Our target is the proteolytic domain of Lon protease 2 from Borreliella burgdorferi. The site is made of loops rich in proline and glycine, together with stretches of helix and strand that carry both acidic and hydrophobic side chains.

Here is the target sequence: IDSSGFVYGLAWTNYGGTVLPVEATKFEKKGDIILTGSLGAIMKESAQLAYSIVKTYSSKLNFDVKESPEIHLHFPEGATPKDGPSAGITIATAIASILSDKKVPLDLAMTGEVTLKGFVLPVGGIKEKVLAAYRNGISKVILPKDNKKDYSKLPEEVKDNIDVKFVSSLEEVFDYLNII

We start from this 64-residue helical minibinder: DLEEEISLRRLARVVAIAGDDEEKWQEAMASLMENEPPEYLEPYAGMTLEEMRALLKERGFPPP

Co-folded model of the target and the binder:
Amino acid sequence: IDSSGFVYGLAWTNYGGTVLPVEATKFEKKGDIILTGSLGAIMKESAQLAYSIVKTYSSKLNFDVKESPEIHLHFPEGATPKDGPSAGITIATAIASILSDKKVPLDLAMTGEVTLKGFVLPVGGIKEKVLAAYRNGISKVILPKDNKKDYSKLPEEVKDNIDVKFVSSLEEVFDYLNII
Amino acid sequence: DLEEEISLRRLARVVAIAGDDEEKWQEAMASLMENEPPEYLEPYAGMTLEEMRALLKERGFPPP
């Protein structure tokens, strides 16, 4: 199974947390980003931001920024509309994965907002998000460093069965995943 | 206050997306409220775009 460009995010819903699959593919032509999957305006803006950020890592990802390909980013679970900036690192990682041809582990999920400068910012819903990862057999999570206190409040049973990596930058995410 | 910081950062992005369009502001705010835990946005429900801009300016959001 070729999982390049595939990343699990974590989302909050009124019914609790959920695992949010994100898929990226690239075309052999220059272009921007195409989005599908019942997304709101904030999520669409986050995706455009994520591609802009990933382009700043072009040398470390081994692609030519002058030849930046058209990317199709798809959120396959389209029955429920998704919105908000908390998938920023997820989107950026999916794009980086497809551009570098490097895979992200399928037992790993992440959440975090990303700035244009590559900082990873804290998000809400950590309890629900990590519980969703746990219930879905995810064993590794990447969370914003500034959410460490929120994570610490989870039951020990969950924390004992999840390996967490706290990050403050997108570079730390890519380094941890061996994408750079 | 981490909850307030998360909330105001979210709201600053919504204001930027809305521009001067009150209807876009209300639609984007409603969408975000369906996708975030209620404690983060409920205190700001019902604010107009103009009121939100004033609050964000007072609080220094978006941060540098």

All the structures and binding outcomes here are computed, not measured in the lab.

We begin with R9N and I17K, in the binder's first helix. R9 forms a salt bridge with target E113, rests against L121 and hydrogen-bonds to the backbone of P122, while I17 sits on target A41 and I42. The predicted effect is strongly negative. The variant has no reliable placement on the target. Asparagine may be unable to reach the glutamate, and lysine may suit a hydrophobic patch poorly.

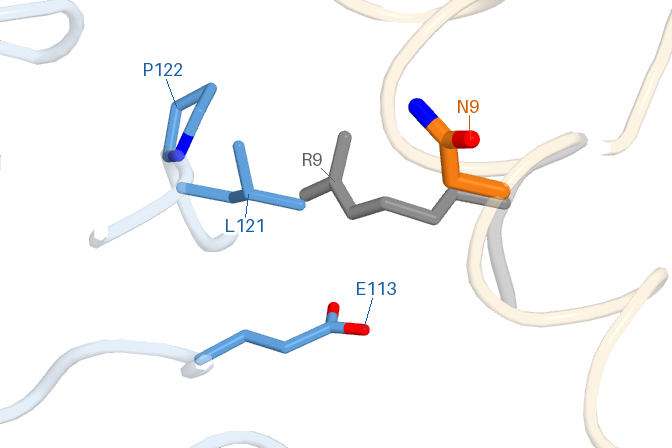
R9N is overlaid on the earlier pose, with the old side chain gray, the new one orange, and target E113, L121 and P122 blue. Each close-up shows one of several predicted models, with close polar atoms joined by dashes; the text follows the consensus of the predictions, so the two can differ.

Back on the starting design, take R10K, S31Y and P37V. R10 lies against target P85, hydrogen-bonds to S86 and pairs with E113. S31, in the second helix, hydrogen-bonds to target D83, and P37, in a loop, meets target W12, G124 and G125. This set is expected to hurt badly. No trustworthy pose emerges, so keeping a positive charge at position 10 is apparently not enough in this company.

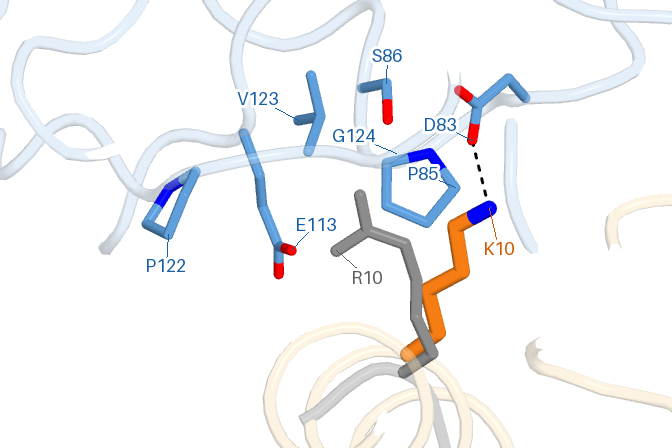
R10K appears with target P85, S86 and E113.

Next come A16G in the first helix, and M29F and E34A in the second. A16 and M29 have no lasting contact with the target, and E34 only grazes target W12 and N14. The combination is predicted to be advantageous and becomes the running best. G16 and F29 stay off the interface, A34 brushes target W12, and binder I17 gains contact with target E45. Perhaps the helices settle differently, but the contacts do not single out a cause.

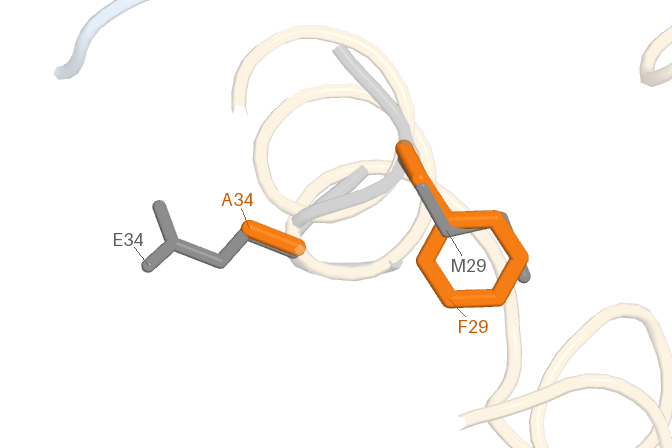
E34A and M29F are shown, with no target residue close enough to draw.

On that background we have R13D and Y40S. R13, in the first helix, forms salt bridges with target E45 and E113 and hydrogen-bonds to S46. Y40, in the third, leans on target G124. The pair is predicted to be very damaging. D13 puts a negative charge beside target E113, which probably repels it, and the small S40 no longer holds any contact.

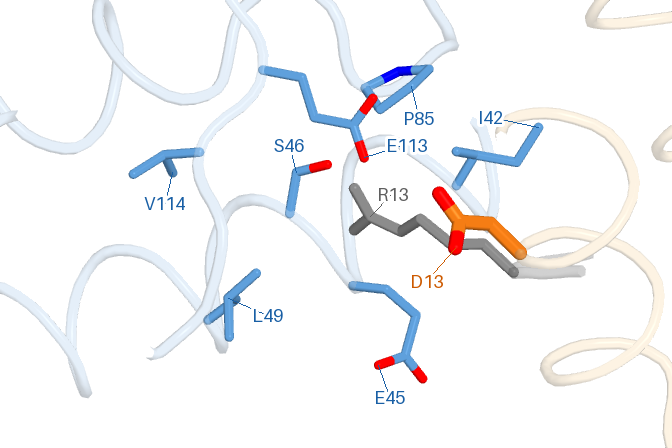
R13D is drawn among target E45, S46 and E113.

What about R9M and R13V? Both arginines pair with target E113, and R13 also reaches target E45 and S46. The predicted effect is large and negative. M9 keeps only its contact with target L121, and V13 hardly reaches target E45. Nearby, binder L2 loses target P122, and binder R10 trades its hydrogen bond to target S86 for one to the P122 backbone. The likely cost is that neutral side chains cannot balance the glutamates.

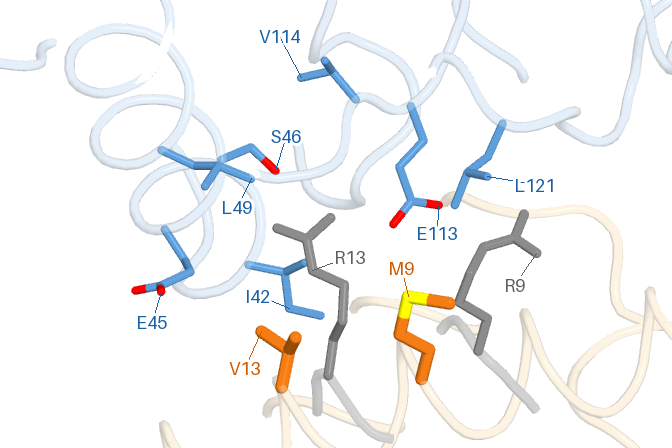
R13V and R9M appear with target E45, E113 and L121.

Now consider I6L, R10Q and P37S. I6, in the first helix, covers target P122 and V123. R10 engages target P85, S86 and E113, and P37 touches target W12 and G125. These mutations are expected to hurt a great deal, and the pose becomes uncertain. Losing the charge is one plausible reason, and loosening the loop by removing proline is another.

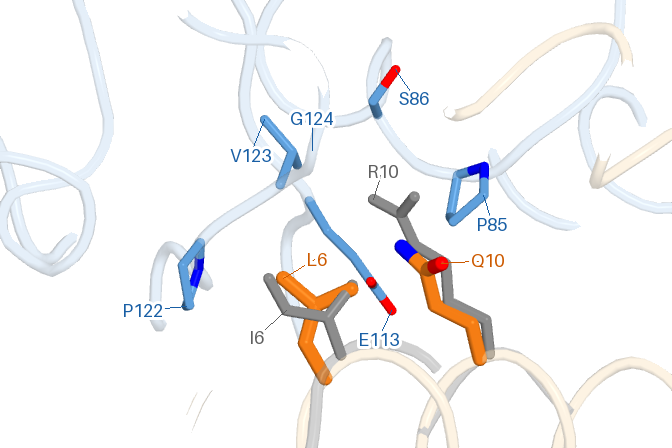
R10Q and I6L are shown with target S86, E113, P122 and V123.

Another variant combines L2T and I17Y, at opposite ends of the first helix. L2 rests on target P122, and I17 on target A41, I42 and E45. It is predicted to be severely damaging, with no dependable bound arrangement. Threonine offers less hydrophobic surface, and tyrosine may be too bulky for its patch.

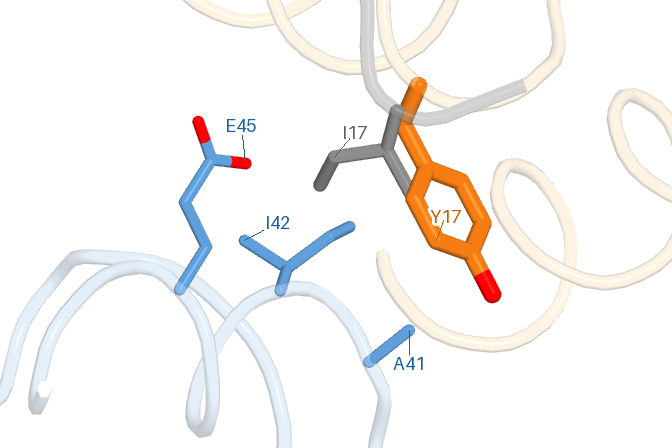
I17Y is drawn beside target A41, I42 and E45.

Then we have R9F, R10E and P37L, replacing arginines that pair with target E113 and the proline against target W12. The predicted effect is sharply negative, and the binder cannot be placed with confidence. Removing positive charges and adding a negative one near a glutamate probably contributes.

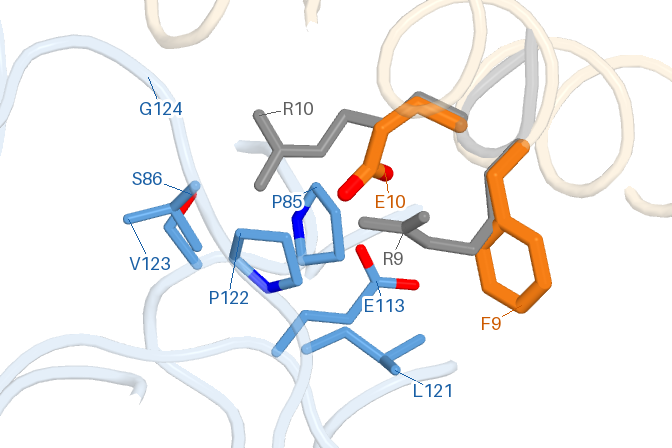
R10E and R9F are overlaid on the earlier pose, near target S86, E113 and L121.

Take I17L with A34G. I17 sits against target A41, I42 and E45, while A34 just skims target W12. The pair is expected to hurt. L17 keeps the same partners, and G34 lightly touches target W12, T13 and N14, so the contacts explain little. Leucine may fit less snugly, or glycine may weaken the second helix.

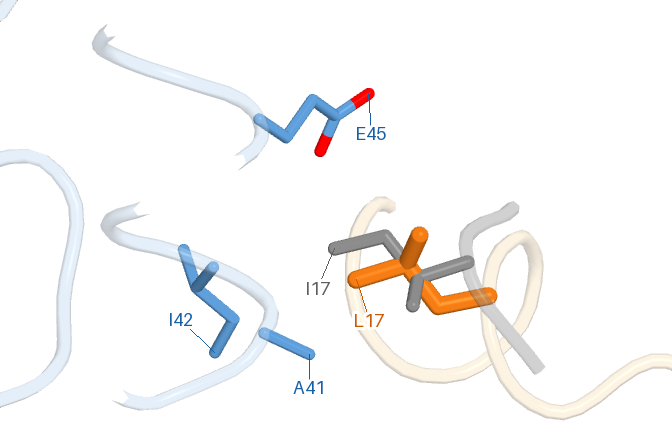
I17L appears with target A41, I42 and E45.

Now try R13L and N35Y. R13 engages target E45, S46 and E113, and N35, in the second helix, lies against target D83. Here the predicted effect is negative. L13 settles on target I42 and P85, while Y35 contacts target P81, K82 and D83 and hydrogen-bonds to the P81 backbone. Meanwhile binder V14, I17 and S31 lose target I42, E45 and D83, respectively. The new packing may not repay what is lost.

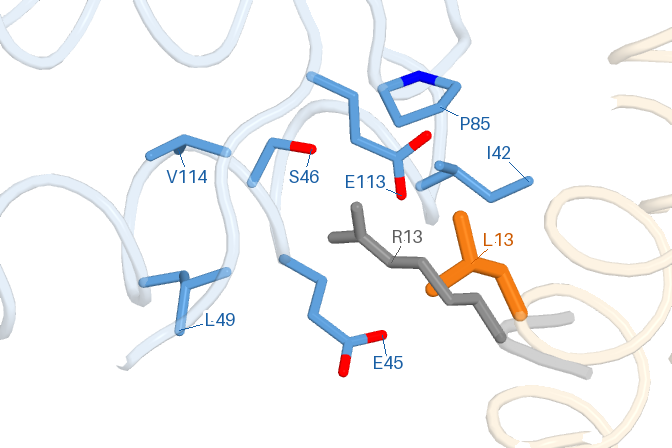
R13L is shown among target I42, E45, P85 and E113.

Next are R9I and I17V. R9 meets target E113, L121 and P122, and I17 covers target A41, I42 and E45. This variant is predicted to be highly damaging and finds no convincing pose. Both replacements are shorter, and isoleucine cannot form a salt bridge, which may leave the helix poorly anchored.

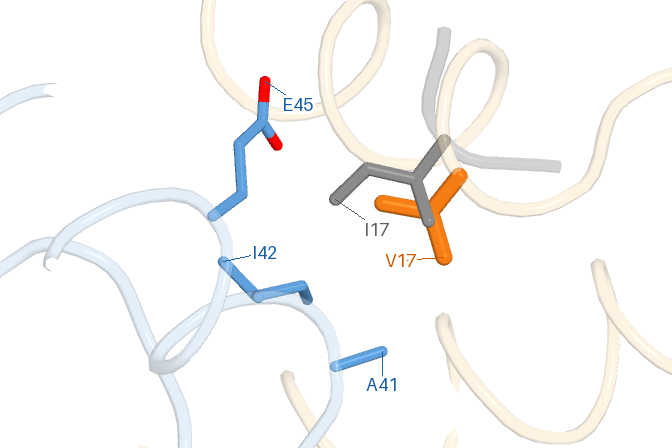
I17V is drawn with target A41, I42 and E45.

How about L2F and I17S? L2 touches target P122, and I17 the patch around target I42. The mutations are expected to hurt greatly, and the binder's position is left unresolved. A small, polar serine is plausibly a poor cover for that patch, though phenylalanine may share the blame.

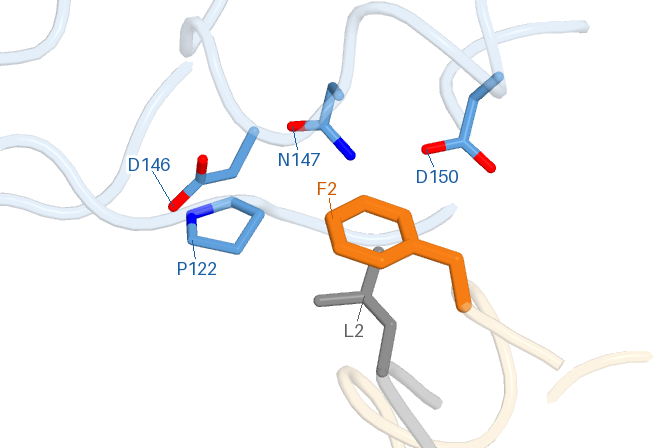
L2F appears near target P122, D146, N147 and D150.

We turn to R13L and M33A. R13 has its polar links to target E45, S46 and E113, while M33, in the second helix, makes no consistent target contact. The predicted effect is positive, giving us a new running best. L13 nestles against target I42 and P85, A33 stays off the interface, and binder V14 loses target I42. Hydrophobic packing can apparently stand in for the salt bridges here. The earlier R13L variant may therefore fare worse because it carries N35Y, or because it lacks M33A.

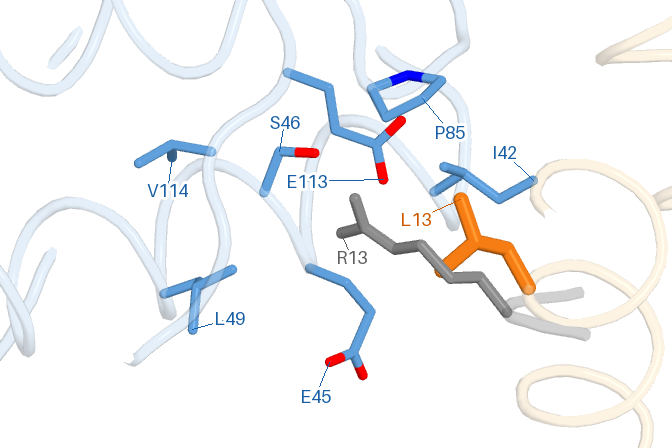
R13L is drawn with target I42, E45, P85 and E113.

From there come L13R and W25Y. L13 rests on target I42 and P85, and W25, in the second helix, has no stable target contact. The pair is expected to help, and it becomes the running best. R13 recovers its links to target E45, S46 and E113 and also touches I42, while Y25 remains off the interface. Arginine may be combining charge pairing with packing, but we cannot separate its part from that of W25Y.

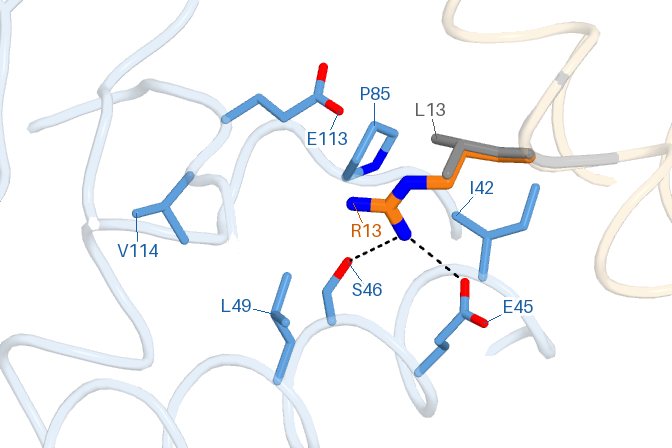
L13R is shown with target I42, E45, S46 and E113.

On this design, consider R10E, R13L and Y40W. R10 and R13 both pair with target E113 and hydrogen-bond to target S86 and S46, respectively, and Y40 lies on target G124. The predicted effect is heavily negative. E10 and L13 touch only target P85, while W40 stays on target G124. Since leucine can be accommodated at position 13, the charge reversal is a likely suspect, though it is not tested alone.

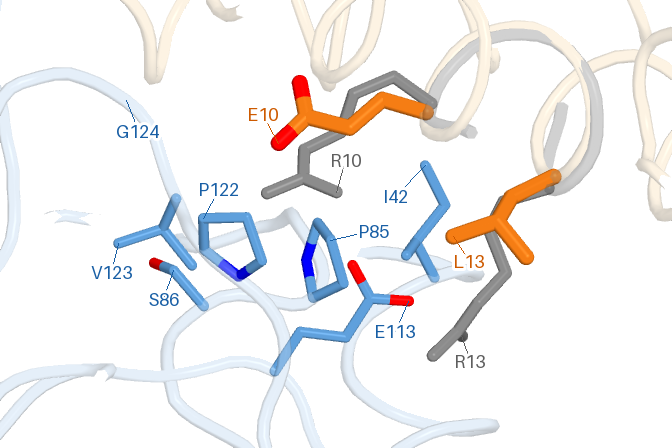
R13L and R10E appear with target I42, P85, S86 and E113.

Now take L2F and R9K. L2 sits on target P122, and R9 links target E113, L121 and the P122 backbone. This is predicted to be very damaging. F2 keeps its partner, but K9 merely brushes target L121, and binder I6, R10 and R13 lose contacts with target V123, S86 and I42, respectively. Lysine may lack the reach and hydrogen-bonding geometry of arginine, or the larger F2 may shift the helix.

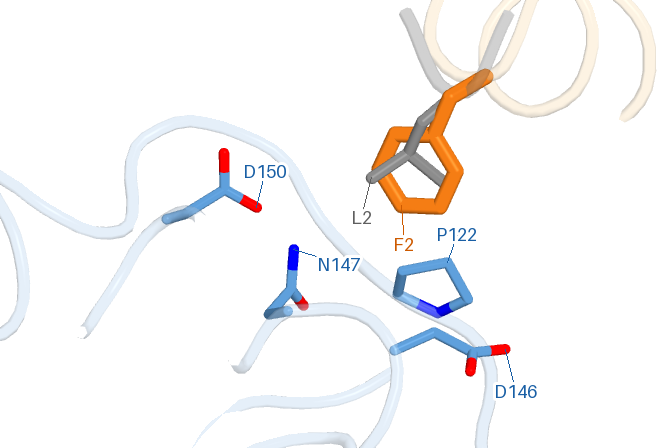
L2F is drawn beside target P122, D146, N147 and D150.

Then there are R9E, I17Q and A34H. R9 pairs with target E113, I17 covers target A41, I42 and E45, and A34 grazes target W12 and N14. Together they are expected to hurt severely, and no credible pose results. Repulsion from the glutamate and a polar group on the hydrophobic patch are both reasonable explanations.

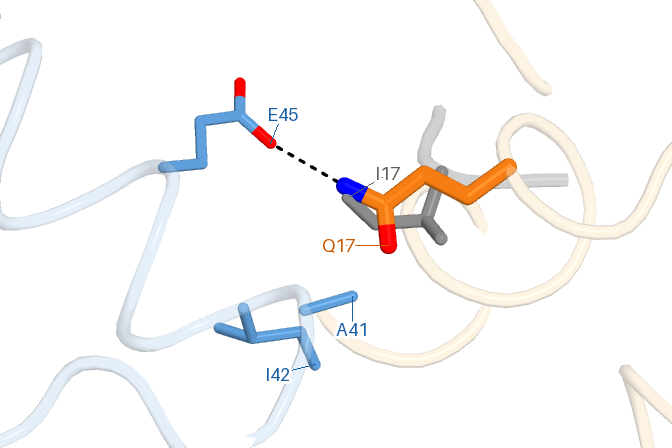
I17Q appears with target A41, I42 and E45.

The overall best, then, is the design reached through L13R and W25Y. It differs from the start by A16G, W25Y, M29F, M33A and E34A. Their combined predicted effect is strongly positive, and the interface is modelled with confidence.

Its sequence is: DLEEEISLRRLARVVGIAGDDEEKYQEAFASLAANEPPEYLEPYAGMTLEEMRALLKERGFPPP

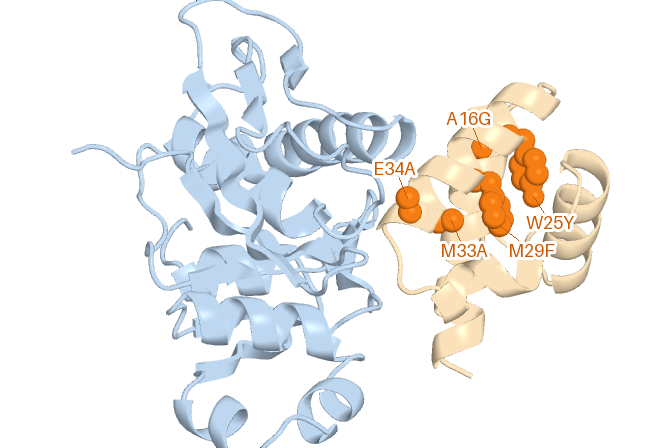
The whole complex shows the target in pale blue and the binder in pale orange, with side chains that differ from the start as orange spheres.

So what does this target want? The predictions favor a first helix that presents R9 and R10 to target E113, with hydrogen bonds to the P122 backbone and S86. Binder position 13 takes arginine, reaching target E45, S46 and E113, or in the right background leucine, against target I42 and P85. Around these they favor aliphatic side chains, with L2 and I6 near target P122, and I17 and L32 on target I42. Polar S31 and N35 meet target D83, P37 and P38 rest on target W12, and Y40 covers target G124.

The predictions argue against acidic residues facing the glutamates, and against replacing binder R9, R10 or I17 even with close relatives, although those mutations always come with others. Every mutation that survives lies off the interface or at its edge, so the predictions favor keeping these contacts and tuning the helices behind them.